Side-chain swaps in a nanobody against a DUF2237 domain-containing protein

The surface this nanobody covers on its target, a DUF2237 domain-containing protein, consists mainly of two helical stretches and the loops that follow them. Every statement here about binding rests on a prediction, and the structures too are computed rather than measured.

Target sequence: MNSHEKNVLNEKLETCSLQPLTGFNRNGDCRISAADRGRHGVCAQVTRAFLEFTRRRGNDLYTPDRLGGFPGLKPGDRWCLCEDRWQEAFDHGVAPPVIMAATHARVLDRIPLARIETHALATPTDG

Starting nanobody: EVQLLESGGGEVQPGGSLRLSCAASGFAVRSARTSWYRQAPGKQREWVSTIIIRGTTDYAESVKGRFTISRDNAKNTLYLQMSSLRAEDTAVYYCAKIPQWNLLDKGIGISWGQGTLVTVKP

A model of the two together, with the target as the first chain:
Amino acid sequence: MNSHEKNVLNEKLETCSLQPLTGFNRNGDCRISAADRGRHGVCAQVTRAFLEFTRRRGNDLYTPDRLGGFPGLKPGDRWCLCEDRWQEAFDHGVAPPVIMAATHARVLDRIPLARIETHALATPTDG
Amino acid sequence: EVQLLESGGGEVQPGGSLRLSCAASGFAVRSARTSWYRQAPGKQREWVSTIIIRGTTDYAESVKGRFTISRDNAKNTLYLQMSSLRAEDTAVYYCAKIPQWNLLDKGIGISWGQGTLVTVKP
Repeated sequence: MNSHEKNVLNEKLETCSLQPLTGFNRNGDCRISAADRGRHGVCAQVTRAFLEFTRRRGNDLYTPDRLGGFPGLKPGDRWCLCEDRWQEAFDHGVAPPVIMAATHARVLDRIPLARIETHALATPTDG
Repeated sequence: EVQLLESGGGEVQPGGSLRLSCAASGFAVRSARTSWYRQAPGKQREWVSTIIIRGTTDYAESVKGRFTISRDNAKNTLYLQMSSLRAEDTAVYYCAKIPQWNLLDKGIGISWGQGTLVTVKP
């Protein structure tokens, strides 16, 4: 893991998920590389509403694709989302909660921090 | 229980102004993330504006510079000041409370008001 990668809090980028194994490069991190056209930097805890919505919009995250190395997602799974797909869901009121510590700082190039913060997954002490 | 009650909609000429209100109960607007959404006839609901707990605001590009979101913590009320209104702003406007997602609680979603109609007439 590259310790130079930063999250949207300007801290060390944390792992999004190892089970399911996520990330554009399937290493568990929501890194954004030059090859990543979709900019899969948003670590989100997917919901049923989001999975149904994004599937209807042409982004099927429910169905496994063994040949493509995609496990298929269930509600509650954490996954590195394409930032445009997260924004699309936000615009329609169905964006899933975001794990800020595992969401890459480069997402802020296109999505304001305050917008992401509206869906921050709270810890027990946040109330 | 969370309740959101919008008011202030009506008919207005192009270029006119309206202020929408959202009276909240069951939570404190100061301690919540709240938004306005709108739904035009025959279209999907779309985001308009958000104010977060620390008071930072955000706007959809189509309304930036014309609409202002605010809140009055003493009255527990969210506002949307709309100016330079256009025909495409005609819609039912909904106030929304964005939940604080808990890691152990997956049953909570956005709480919606009933909406208030804004009609921009020629």

Residues are numbered sequentially along each chain, without an antibody numbering scheme. The binder's framework residues Y37, Q44, W47 and W112 cover the target around F90 to G93, while its CDR loops meet the helix spanning A114 to H119 and the loop beyond. Each mutant is made from, and compared with, the best design so far, called the incumbent.

1. Does W to Y at position 101 leave the nanobody binding better or worse than the starting design? Better, by prediction. Both CDR3 rings lie against target P97, H119 and L121, and both residues make a backbone hydrogen bond to target A122. Tyrosine may fit more comfortably, though the unchanged contacts do not explain the gain. Y101 is carried forward.

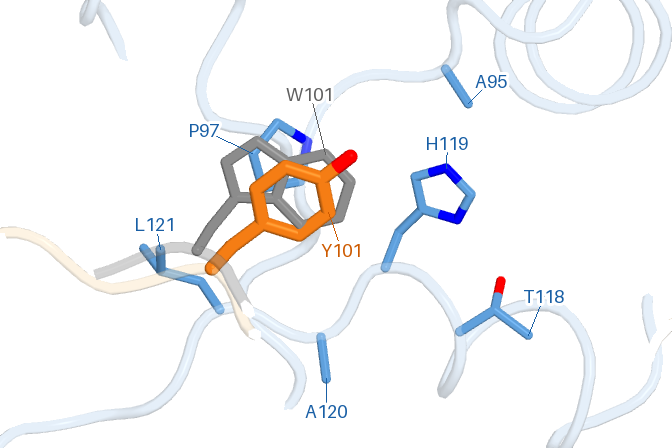
W to Y at position 101, with the old side chain gray, the new one orange and target residues, including P97, H119 and L121, blue. Only one of the repeated predictions is pictured each time, with dashes for its possible hydrogen bonds; only those that persist from model to model count as bonds in the text.

2. Is binding worse or better with I to W at position 52? Far worse, as modelled. In CDR2, I52 rests on A114 of the target helix, whereas the mutant cannot be placed reliably. Tryptophan is probably too bulky for this spot, and I52 stays.

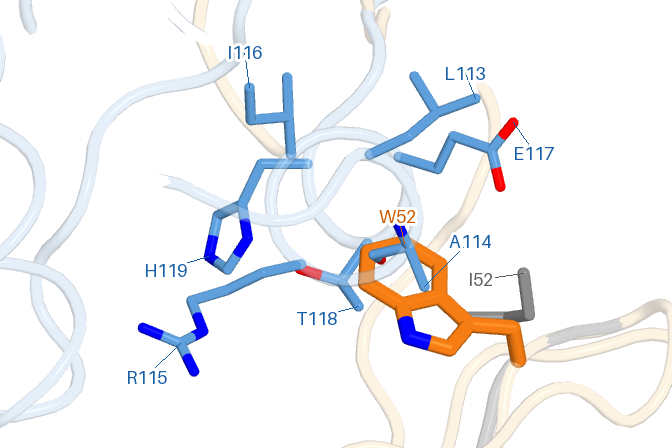
I to W at position 52, overlaid on the earlier pose near target A114 and E117.

3. Would you call I to D at position 98 a gain or a loss? Seemingly a large loss in predicted binding. I98 in CDR3 sits against target T118 and H119, and with aspartate no dependable complex emerges. Burying a charge in place of a hydrocarbon is the likely cost, and the swap is dropped.

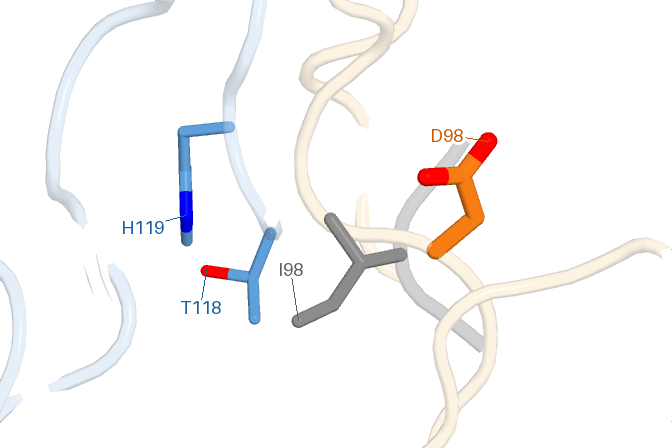
I to D at position 98, overlaid on the earlier pose beside target T118 and H119.

4. Do N to I at position 102, L to G at position 104 and K to V at position 106 leave binding better or worse? Far better, by prediction. In CDR3, N102 only grazes target L121 and A122, while L104 and K106 have no lasting contact. Afterwards all three positions brush target Q45, I102 still grazes L121 and A122, and V106 just reaches target G76. Reduced polarity at 102 and 106, or glycine's flexibility, may help the loop settle, but such light contacts explain little and no swap can be credited alone. All three are kept.

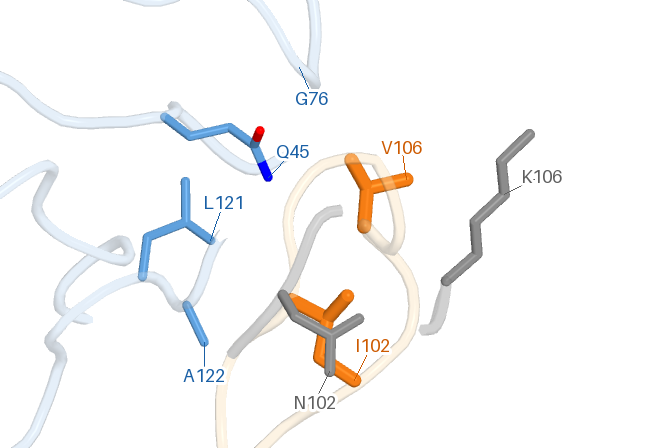
N to I at position 102 and K to V at position 106, with target Q45, G76, L121 and A122.

5. Is binding worse or better with I to W at position 52 in this new incumbent? Again the prediction is far worse. I52 still leans on target A114, and the mutant has no trustworthy placement. The altered CDR3 apparently does nothing to make room in CDR2, so I52 remains.

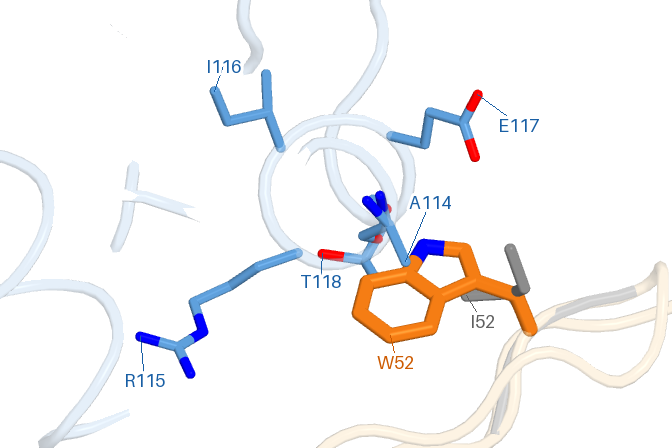
I to W at position 52, superimposed on the earlier pose along target A114 to T118.

6. Are I to F at position 52, I to N at position 98 and Y to N at position 101 together a gain or a loss? Seemingly a large loss in computed binding. The original residues cover target A114, T118, H119, P97 and L121, while the mutant's position is uncertain. Extra bulk at 52 or lost nonpolar surface in CDR3 could be responsible. The incumbent stands.

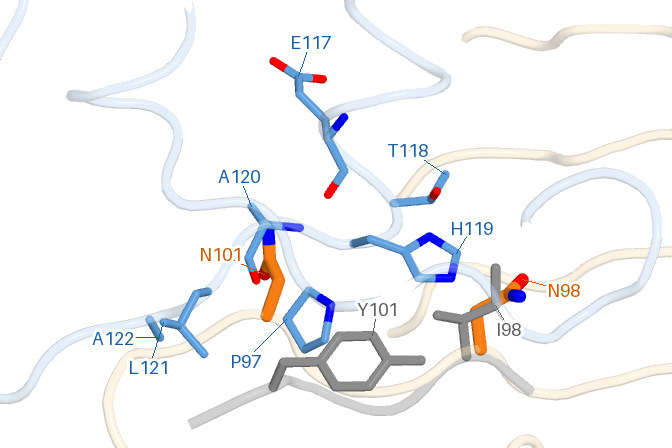
Y to N at position 101 and I to N at position 98, overlaid on the earlier pose near target P97, H119 and L121.

7. Do R to D at position 54, D to E at position 58 and I to Q at position 102 leave binding better or worse? Far worse in the model, with no reliable complex. In the incumbent, CDR2 residues R54 and D58 form salt bridges with target E117 and R115 respectively, and I102 makes only glancing contact. D54 might repel E117, and the longer E58 might misalign its bridge, but the effects cannot be separated. None is kept.

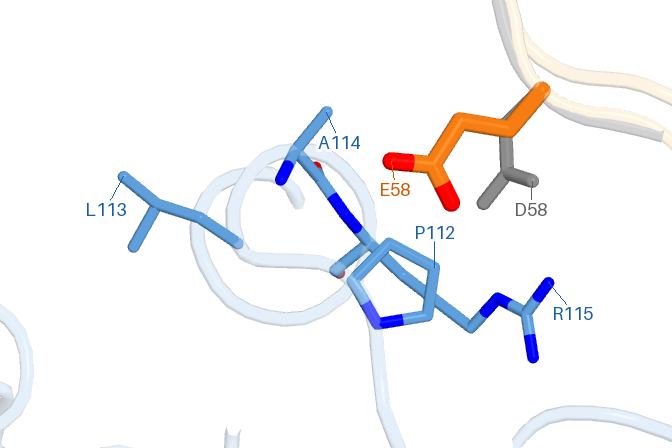
D to E at position 58, overlaid on the earlier pose beside target A114 and R115.

8. Is binding worse or better with T to D at position 56, D to I at position 58 and G to R at position 104? It is expected to be far worse. Beforehand, T56 touches target A114, D58 pairs with target R115 and G104 skims target Q45. Isoleucine cannot form that salt bridge, which is one plausible cause, though the mutant yields no convincing structure to check. The incumbent stays.

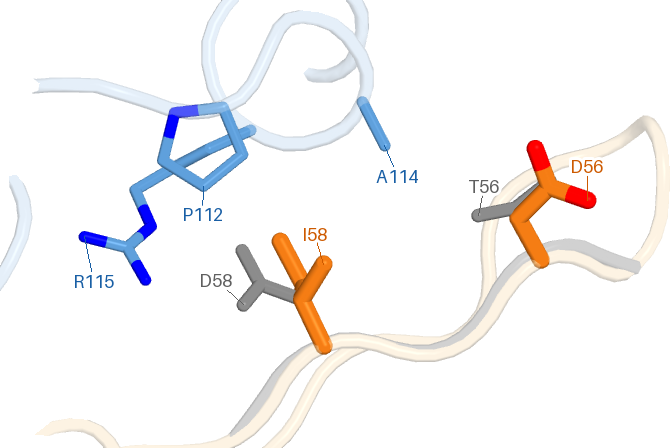
D to I at position 58 and T to D at position 56, overlaid on the earlier pose near target P112, A114 and R115.

9. In your view, is R to P at position 33 a gain or a loss? Seemingly a gain in predicted binding. R33 in CDR1 lies against target T118 and hydrogen-bonds to its backbone. Proline gives up the bond but keeps the packing, and its rigid ring may steady the loop enough to outweigh that cost. P33 joins the incumbent.

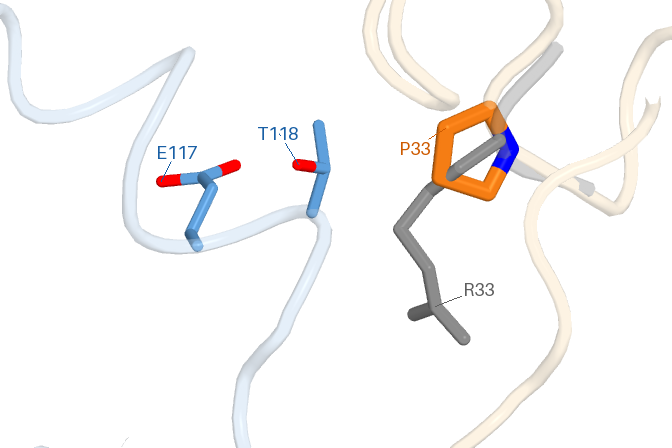
R to P at position 33, with target E117 and T118.

10. Does L to W at position 103 leave binding better or worse? Neither; predicted binding looks about equal. L103 in CDR3 contacts target L121 and T123 and makes a backbone hydrogen bond to A122. Tryptophan keeps L121 but trades the rest for target R78 and P124, apparently an even exchange. L103 is retained.

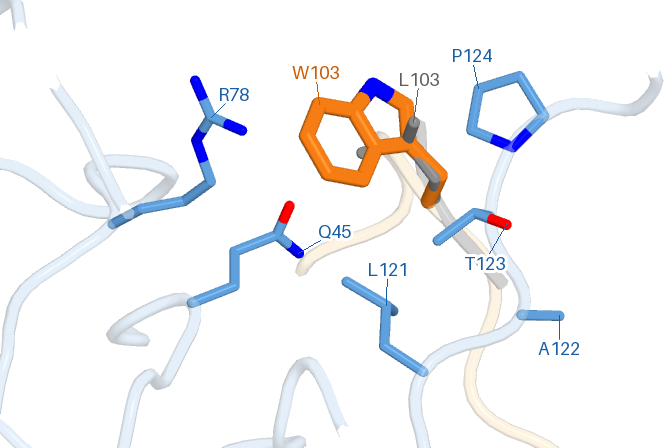
L to W at position 103, with target R78 and L121 to P124.

11. Is binding worse or better with R to K at position 54, D to E at position 58 and L to I at position 103? Far worse, by prediction. The incumbent has salt bridges to target E117 and R115, with binder L103 against the target loop, while the mutant finds no dependable placement. Every charge is preserved, so side-chain length or shape probably matters at one or more of these sites. The swaps are discarded.

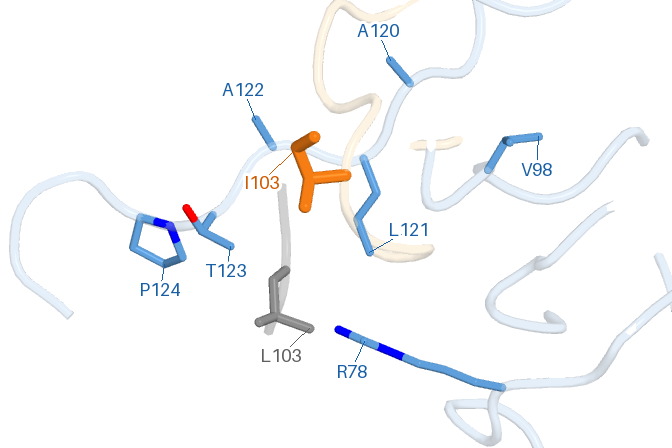
L to I at position 103, overlaid on the earlier pose near target L121, A122 and T123.

12. Would you judge Y to N at position 101, on its own, a gain or a loss? Seemingly a large loss in modelled binding. Packing against target P97, H119 and L121 disappears, and the backbone bond to A122 dwindles to a faint touch. Asparagine appears too small and polar to anchor CDR3, so Y101 stays.

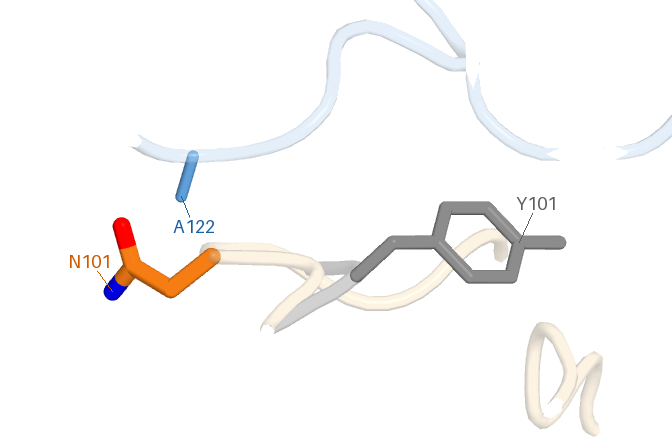
Y to N at position 101 near target A122, with the old binder overlaid on the new pose.

13. Does I to V at position 102 leave binding better or worse? Neither; the two are predicted to bind about equally. I102 now rests on target P124, whereas valine lightly brushes target Q45, L121 and A122. That packing seems to contribute little, and the incumbent keeps I102.

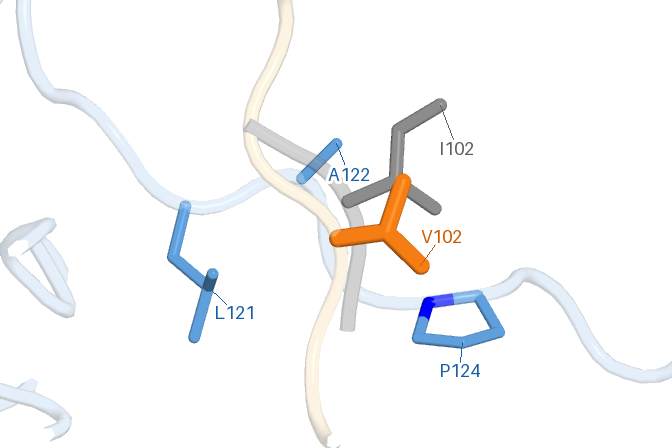
I to V at position 102, with target L121, A122 and P124.

14. Is binding worse or better with R to N at position 54, D to Q at position 58 and Y to Q at position 101? Far worse, as computed, and the complex is uncertain. Neutral amides can reproduce neither the salt bridges to target E117 and R115 nor the ring against target P97, H119 and L121. Any of these losses could contribute, and the mutant is set aside.

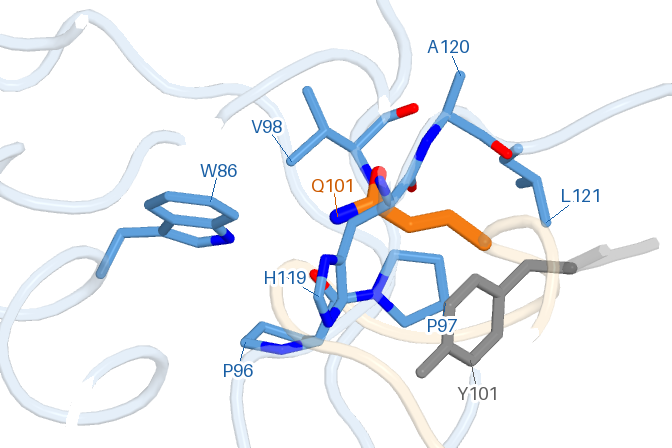
Y to Q at position 101, overlaid on the earlier pose near target P97, H119 and L121.

15. Is Y to R at position 101 a gain or a loss? Seemingly a large loss in predicted binding. Arginine keeps contact with target P97 and the backbone bond to A122, but loses H119 and L121. New packing of binder D58 on target R115 does not make up for it. A flexible, charged chain seems a poor substitute for a flat ring here, and Y101 remains.

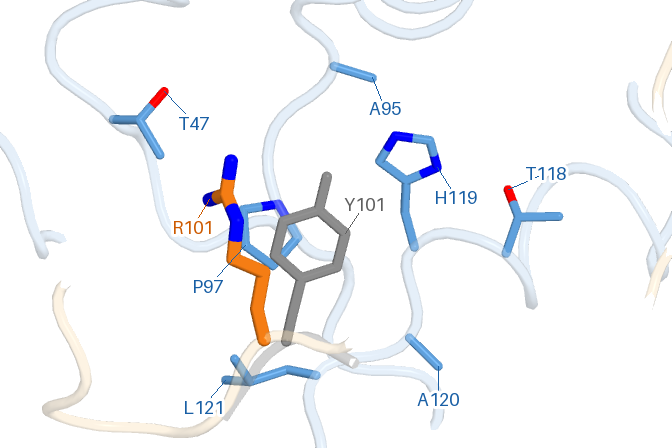
Y to R at position 101, with target P97, H119 and L121.

The best design overall is mutant 9, which carries P33, Y101, I102, G104 and V106 and is predicted to bind far better than the start.

Its sequence: EVQLLESGGGEVQPGGSLRLSCAASGFAVRSAPTSWYRQAPGKQREWVSTIIIRGTTDYAESVKGRFTISRDNAKNTLYLQMSSLRAEDTAVYYCAKIPQYILGDVGIGISWGQGTLVTVKP

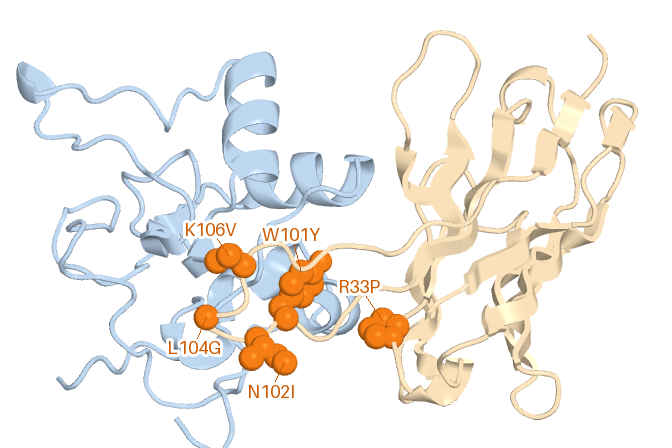
The whole final complex, with the target pale blue, the binder pale orange and side chains that differ from the start as orange spheres.

Against this target, the predictions favor an aromatic ring at binder position 101, facing target P97, H119 and L121, with tyrosine ahead of tryptophan. Along the target helix they favor isoleucine at binder positions 52 and 98 and proline at 33. They also favor keeping binder R54 and D58 opposite target E117 and R115, although these are changed only alongside other swaps.

In CDR3, I102, G104 and V106 are favored as a set, with valine tolerated at 102 and tryptophan at 103. The framework contacts around target F90 to G93 persist but are untested. The changes to avoid, by prediction, are tryptophan's bulk at 52, an acid at 98, asparagine or arginine at 101, and combinations that disturb the CDR2 salt bridges, even when they preserve charge.